Biochemist: This site on an AAA ATPase from the Pseudomonas syringae group is largely helical, with acids, bases and histidines close together and a loop alongside. How does an antibody fit a surface so costly to strip of water?

The target sequence: MDYRRIRGMDSGQRLAFEELVCQLARREPPAADAEFKRIEGAGGDGGIEAYWLLSDGSEIGYQAKYYLKAGDIDWANIDDSVKRALQSHPSLTKYVVALACDLTDRSGKQGGGRRGWEHWEAHKEKWTSYVPSDQTVEFVPWTASDLTH

The starting antibody Fv: VH: EVQLQESGPSLVKPSQTLSLTCSVTGDSVTRRYWSWIRKFPGNKLEYMGYIDPYGYTFYHPSLKSRISITRDTSKNQYYLQLNSVTTEDTATYYCARFPYGYWGQGTSVTVSS VL: DIVLTQSPATLSVTPGDSVSLSCRASQSIEDLLHWYQQKSHESPRLLIKYADTLHSGIPSRFSGSGSGTDFTLSINSVETEDFGMYFCQQVFSNTKTFGGGTKLEIK

Modelled complex:
Amino acid sequence: MDYRRIRGMDSGQRLAFEELVCQLARREPPAADAEFKRIEGAGGDGGIEAYWLLSDGSEIGYQAKYYLKAGDIDWANIDDSVKRALQSHPSLTKYVVALACDLTDRSGKQGGGRRGWEHWEAHKEKWTSYVPSDQTVEFVPWTASDLTH
Amino acid sequence: EVQLQESGPSLVKPSQTLSLTCSVTGDSVTRRYWSWIRKFPGNKLEYMGYIDPYGYTFYHPSLKSRISITRDTSKNQYYLQLNSVTTEDTATYYCARFPYGYWGQGTSVTVSS
Amino acid sequence: DIVLTQSPATLSVTPGDSVSLSCRASQSIEDLLHWYQQKSHESPRLLIKYADTLHSGIPSRFSGSGSGTDFTLSINSVETEDFGMYFCQQVFSNTKTFGGGTKLEIK
């Protein structure tokens, strides 16, 4: 499915992408008895769109970040969302960042930039540092290629 | 409390393999990025590489043909193996957890005939 | 291939002075830079992470600033225990390059 062709949610393509990510997450329960929860409301969470609540109380959270090119990714914005997610959801064990692009492209204007995967790894190391020492969170990208399956 | 401690030989002959162990308490070697870093005479620090939570490794390109980082999750240890050492590999070797707030005390390794 | 150039190589000061140490990257590294102190016969001690975030347990007289290519470690009112080596490290690329260090010594 090409989410760039999804006809609007009220606020346009960003909201349509968020809805797609939530629908994809809902279709893949991590366990038979897990409960899917959608975060709603103005002024919202800012860290996740939806999560699975597992029977042991752990959570798998999903955040949609509508970037169509790896070079356009605002990594500081993602960093802030990770911080908010960890503060609001101390039971997270997995955090999925869905992107509307693949991470294989070089970023940067001068042609000597890094691939999106290298940026991902550097920021994943940074996000790991936000996690309390007695907790573990897996950070997983859902790229454009992942979302088309 | 997280603690790291290096162990291994203090003297290795040229052309041999340097093998070091990092023993970890207070954390799991499966949850973070675990690194090897060395300090040469003259206070130059060199990042050598890491093993990530899933067992994937990164090695500094200058060492790529000679270095191996592995782990044993049942012992909560991770290891450095550096093949074909020369006197230029003489250094203090540290294990450290990213973001490098936790370091071992360091182990001094001399490569000499 | 990211080079970090620290200056000055040596800085001689009297306790109570305020100082700034420089780290310059050969290309932009965003804010992905750490600062360490290392005293003789000790392991490196993380002071500042991600350019400006004080690590837990580090005295507030230490602070960091900068982004992109130019970074500064500041020490307000140097104390006798602050003398030693200071290193910057980039964590933008997996090579995780260290700077050459600045020695802070008593005048």

Structural biologist: We can compare mutants, bearing in mind that every structure, and every gain, loss or tie in binding, is computed rather than measured. H: and L: mark the antibody's heavy and light chains, each numbered sequentially; residues without a prefix are the target's.

Biochemist: Take L:Leu32 to Val with L:Phe92 to Ile.

Structural biologist: That mutant comes out behind the starting design in the prediction. L:Leu32, in CDR-L1, grazes Ala122, His123 and Lys126. L:Phe92, in CDR-L3, rests against Arg114 and His119, and its backbone hydrogen-bonds to Arg114. Beta-branched replacements may fit less well, but the mutant cannot be placed reliably, and neither substitution can be singled out.

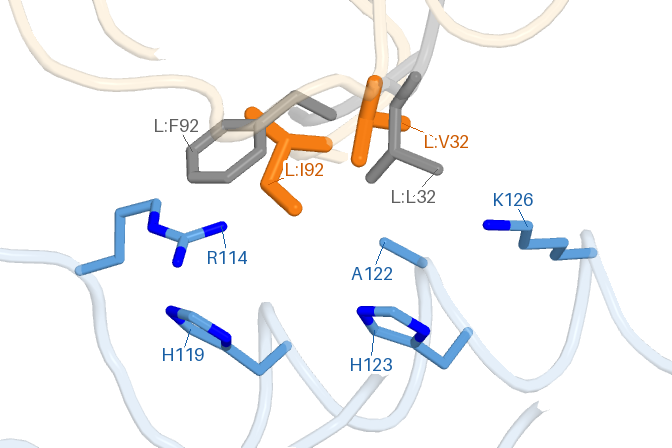
L:Phe92 to Ile and L:Leu32 to Val near Arg114, His119 and His123, with old side chains gray, new ones orange and target residues blue. In every panel, a dashed line is a polar contact in that particular model; the text counts only contacts that most of the models share.

Biochemist: What about H:Tyr50 to Lys, again with L:Leu32 to Val?

Structural biologist: Predicted binding is essentially unchanged, so the starting design remains the current lead. In CDR-H2, a glancing tyrosine contact becomes a lysine salt bridge to Glu125. However, L:Val32 makes no lasting contact, and H:Tyr33 loses its hydrogen bond to Glu121 while settling against Thr128. Gains and losses may cancel.

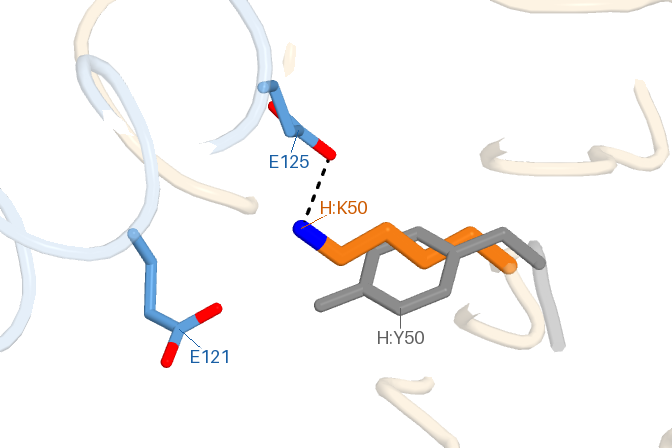
H:Tyr50 to Lys, shown with Glu121 and Glu125.

Biochemist: And H:Tyr33 to Glu, in CDR-H1?

Structural biologist: It is predicted to impair binding severely. The tyrosine hydrogen-bonds to Glu121 and lies against Glu125. No dependable pose emerges for the mutant, but a carboxylate facing those acids would probably be repelled.

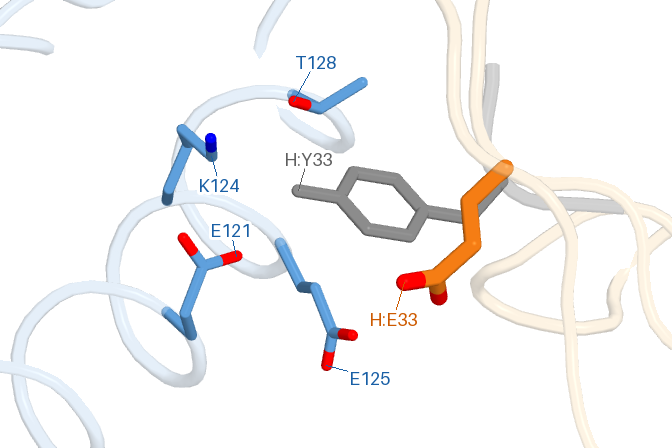
H:Tyr33 to Glu, laid onto the earlier design's pose beside Glu121 and Glu125.

Biochemist: How does L:Tyr50 to Arg fare with L:Phe92 to Leu?

Structural biologist: The modelled interface deteriorates sharply, leaving the antibody's position uncertain. L:Tyr50, in CDR-L2, lies against Lys126, so arginine would bring like charges together. The ring against Arg114 and His119 goes too, and this pair alone cannot show which loss matters more.

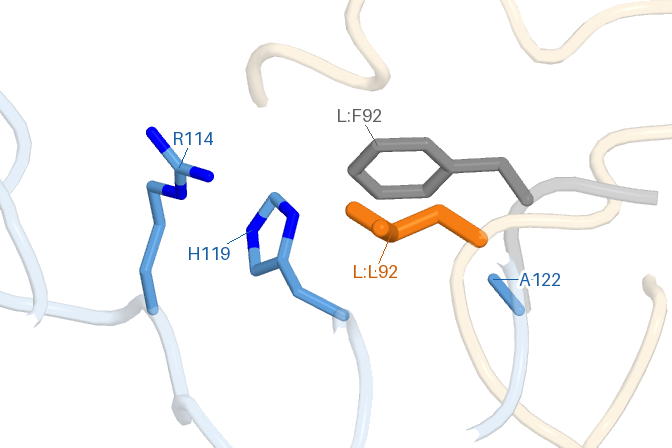
L:Phe92 to Leu, shown with Arg114, His119 and Ala122.

Biochemist: What happens with L:Glu30 to Arg?

Structural biologist: This is predicted to destabilize the complex. The CDR-L1 glutamate hydrogen-bonds to His123. Arginine is bulkier and cannot accept a hydrogen bond through its side chain, a plausible explanation, although the mutant's geometry is unresolved.

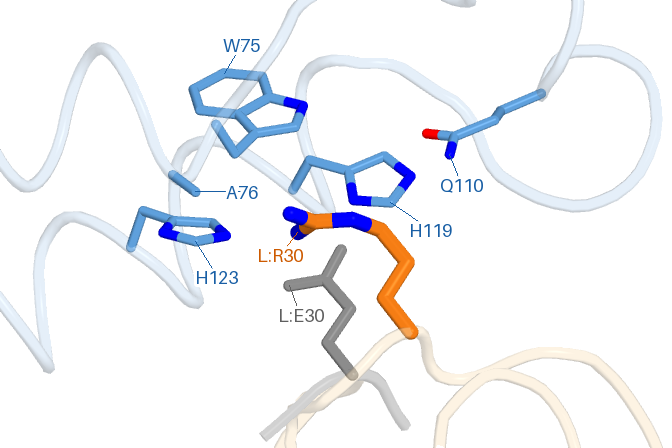
L:Glu30 to Arg, shown with Trp75, His119 and His123.

Biochemist: Next is L:Tyr50 to Leu with L:Phe92 to Met.

Structural biologist: It comes out far behind in the prediction, with no trustworthy pose. Both replacements are hydrophobic, but neither offers a flat ring to Lys126 or to Arg114 and His119. No charge is added, so lost shape or aromatic packing may be responsible, at either position or both.

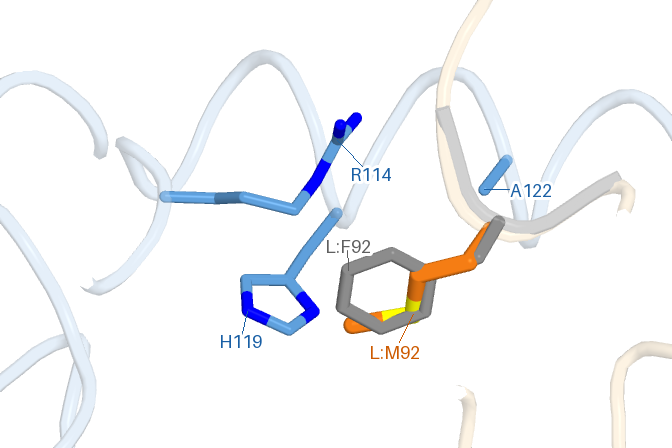
L:Phe92 to Met, overlaid on the earlier design's pose with Arg114, His119 and Ala122.

Biochemist: And L:Tyr50 to Arg by itself?

Structural biologist: Alone, it is predicted to impair binding greatly, so the earlier pair needs no contribution from L:Leu92 to explain its result. Again no convincing arrangement emerges. Since both arginine and leucine appear in much poorer mutants, I suspect the ring against Lys126 matters, with repulsion an extra cost for arginine.

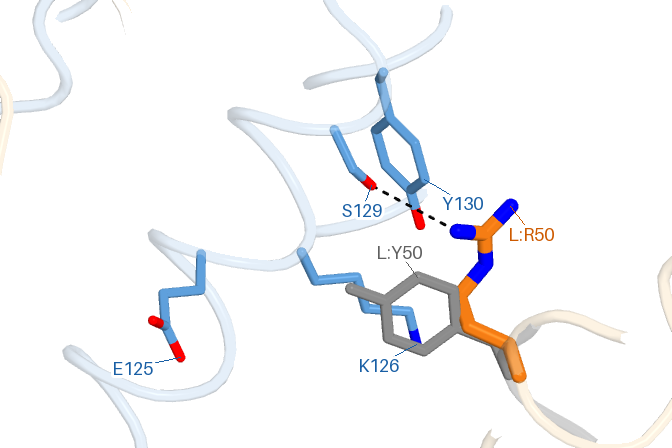
L:Tyr50 to Arg, shown with Glu125, Lys126, Ser129 and Tyr130.

Biochemist: What does H:Tyr33 to Lys do?

Structural biologist: The modelled interface improves, and this becomes the current lead. The tyrosine's Glu121 hydrogen bond and Glu125 packing give way to a salt bridge with Glu125, while H:Tyr54 loses contact with Glu138. Given the opposite result with glutamate, charge complementarity is the likely reason.

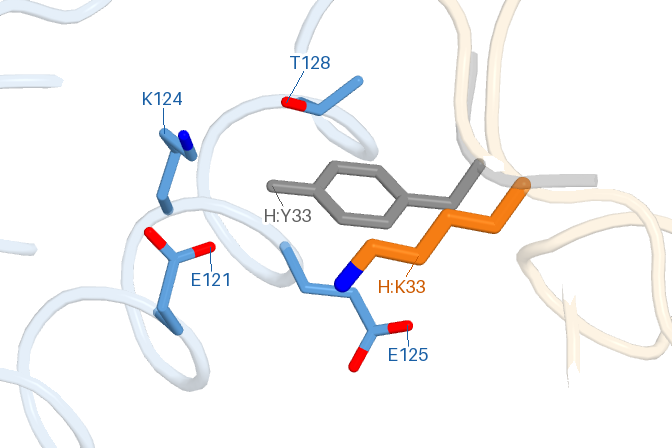
H:Tyr33 to Lys, shown with Glu121, Lys124, Glu125 and Thr128.

Biochemist: On that background, what about H:Arg97 to Phe with L:Asp31 to Leu?

Structural biologist: The pair is predicted to destabilize the complex badly, and its binding mode is unclear. H:Arg97, in CDR-H3, only brushes Ser133, whereas L:Asp31, in CDR-L1, forms a salt bridge with Lys126. Leucine cannot pair with that charge, though phenylalanine might also disturb the heavy-chain loop.

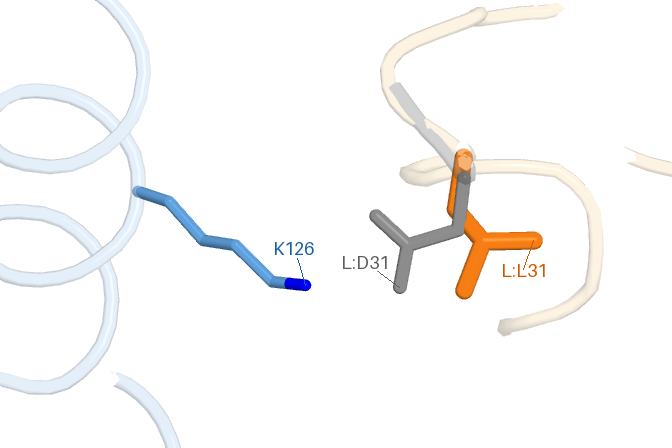
L:Asp31 to Leu, shown with Lys126.

Biochemist: And H:Arg32 to Gly?

Structural biologist: It comes out level with the current lead in the prediction and is not kept. This CDR-H1 arginine touches Thr128 and hydrogen-bonds to the backbone of Thr128, Val131 and Pro132. Glycine loses all that, and H:Arg31 loses its bond to the Ser133 backbone. The contacts don't explain the tie; perhaps such bonds barely outcompete water.

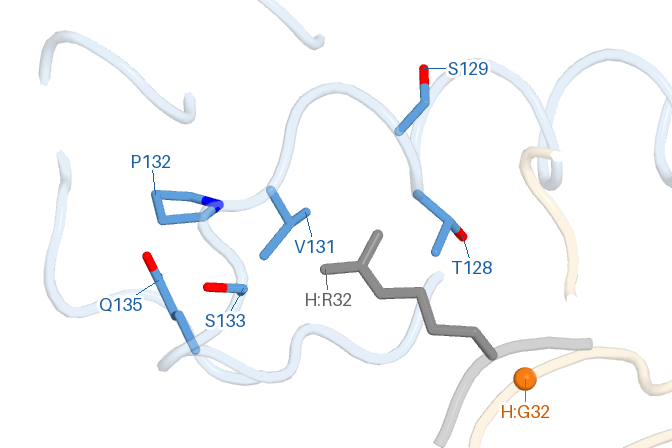
H:Arg32 to Gly, shown with Thr128, Val131, Pro132 and Ser133.

Biochemist: How about L:Leu32 to Gln with L:Lys96 to Glu?

Structural biologist: That mutant falls far behind in the prediction and has no reliable placement. In the current lead, L:Leu32 sits against His123, and L:Lys96, in CDR-L3, forms a salt bridge with Glu125. Reversing that charge probably turns attraction into repulsion, but the polar glutamine may contribute too.

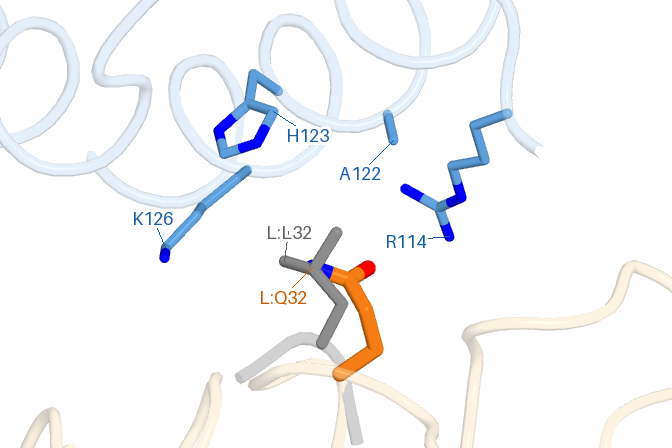
L:Leu32 to Gln, shown with Ala122, His123 and Lys126.

Biochemist: Then H:Phe98 to Asp with L:Leu32 to Thr?

Structural biologist: The modelled interface deteriorates markedly, again without a credible pose. H:Phe98, in CDR-H3, lies against Glu125, so aspartate would replace a packing surface with a like charge. Threonine also offers His123 less hydrocarbon than leucine does. Their effects cannot be separated.

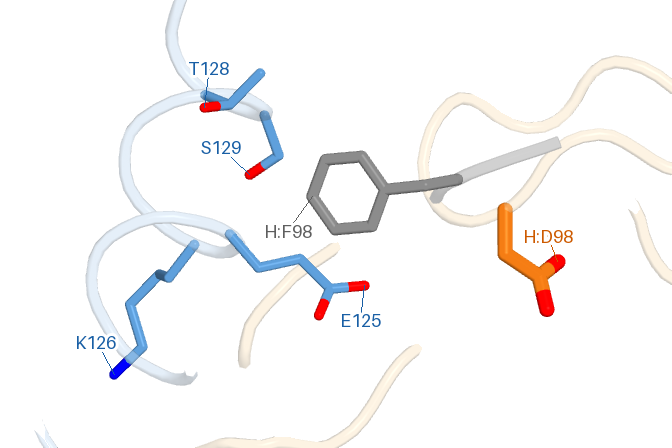
H:Phe98 to Asp, shown with Glu125, Lys126, Thr128 and Ser129.

Biochemist: What of H:Phe98 to Tyr with L:Phe92 to Asn?

Structural biologist: Predicted binding holds about steady, and the current lead stays. Tyrosine preserves the ring against Glu125. L:Asn92 trades packing on His119 for a hydrogen bond to Arg115, while H:Arg32 loses its bonds to the target backbone. So L:92 need not be aromatic in this combination, perhaps because asparagine finds a polar partner that isoleucine, leucine and methionine cannot use.

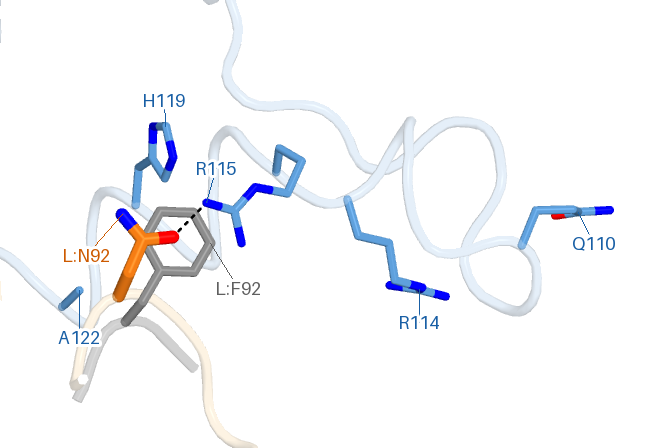
L:Phe92 to Asn, shown with Arg114, Arg115 and His119.

Biochemist: Consider H:Tyr56 to Ser with L:Val91 to Leu.

Structural biologist: This is predicted to improve binding substantially, and both substitutions enter the current lead. The contacts don't account for it. Neither residue at H:56, in CDR-H2, engages the target consistently, and both at L:91, in CDR-L3, merely skim Ala122 and Glu125. H:Arg32 even loses its bond to Pro132. Better loop shape or packing within the antibody is conceivable, from either substitution.

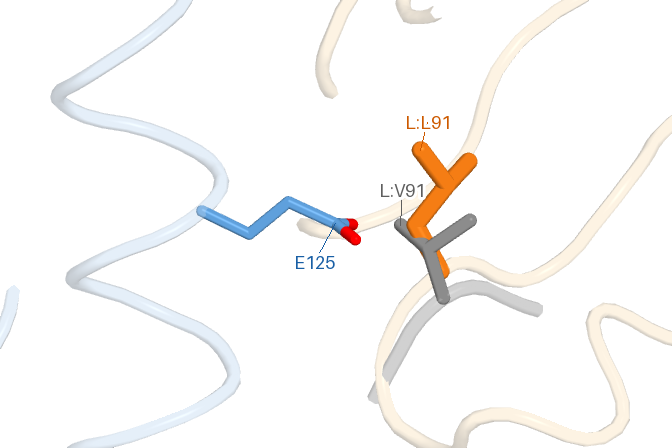
L:Val91 to Leu, shown with Glu125.

Biochemist: And H:Arg97 to Lys with L:Glu30 to Asp?

Structural biologist: The mutant comes out ahead in the prediction, and both are kept. H:Lys97 hydrogen-bonds to Ser133, which arginine only brushed. L:Asp30 retains the glutamate's hydrogen bonds to His119 and His123 and its packing on His123. Elsewhere, H:Asp27 gains a bond to Ser133, H:Arg31 meets Asp134 and L:Leu32 meets Ala122. Smaller side chains of unchanged charge may allow a closer fit, but the credit belongs to the pair.

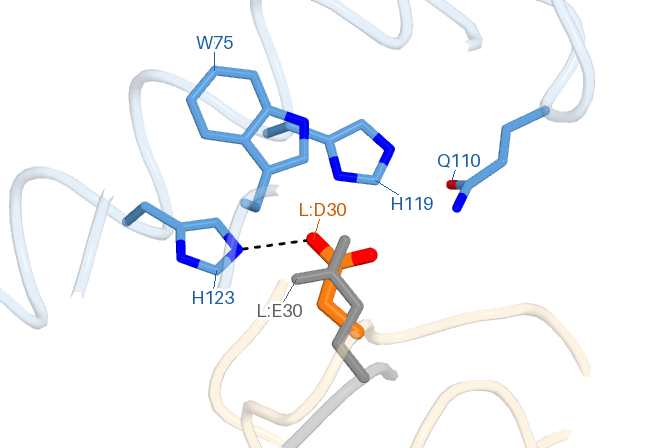
L:Glu30 to Asp, shown with Trp75, His119 and His123.

Biochemist: Which design is best overall?

Structural biologist: That last mutant, which is far ahead of the start in the prediction and has a confidently modelled interface. It carries H:Tyr33 to Lys, H:Tyr56 to Ser, H:Arg97 to Lys, L:Glu30 to Asp and L:Val91 to Leu.

Its sequences: VH: EVQLQESGPSLVKPSQTLSLTCSVTGDSVTRRKWSWIRKFPGNKLEYMGYIDPYGSTFYHPSLKSRISITRDTSKNQYYLQLNSVTTEDTATYYCAKFPYGYWGQGTSVTVSS VL: DIVLTQSPATLSVTPGDSVSLSCRASQSIDDLLHWYQQKSHESPRLLIKYADTLHSGIPSRFSGSGSGTDFTLSINSVETEDFGMYFCQQLFSNTKTFGGGTKLEIK

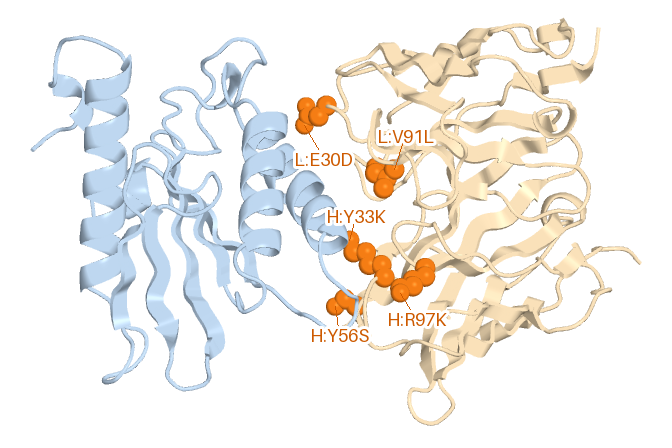
The whole final complex, with the target pale blue, the antibody pale orange and side chains that differ from the start as orange spheres.

Biochemist: So what does this target want from a binder?

Structural biologist: The predictions favor matching the neighboring charges of Glu125 and Lys126, with a ring against each. Glu125 takes lysines at H:33 and L:96, plus phenylalanine or possibly tyrosine at H:98. Lys126 takes aspartate at L:31, despite nearby Asp79, and tyrosine at L:50. His119 and His123 suit an acid at L:30, with leucine at L:32 packing alongside, and H:Lys97 reaches Ser133.

Single substitutions give the firmest evidence at H:33, L:30 and L:50; the other preferences rest on pairs. H:Ser56 and L:Leu91 are favored together for unclear reasons, while H:Arg32 appears dispensable and L:92 may accept asparagine in place of phenylalanine. The things to avoid are acids facing Glu125, arginine facing Lys126 or the histidines, and, more tentatively, aliphatic replacements for the light chain's contacting rings.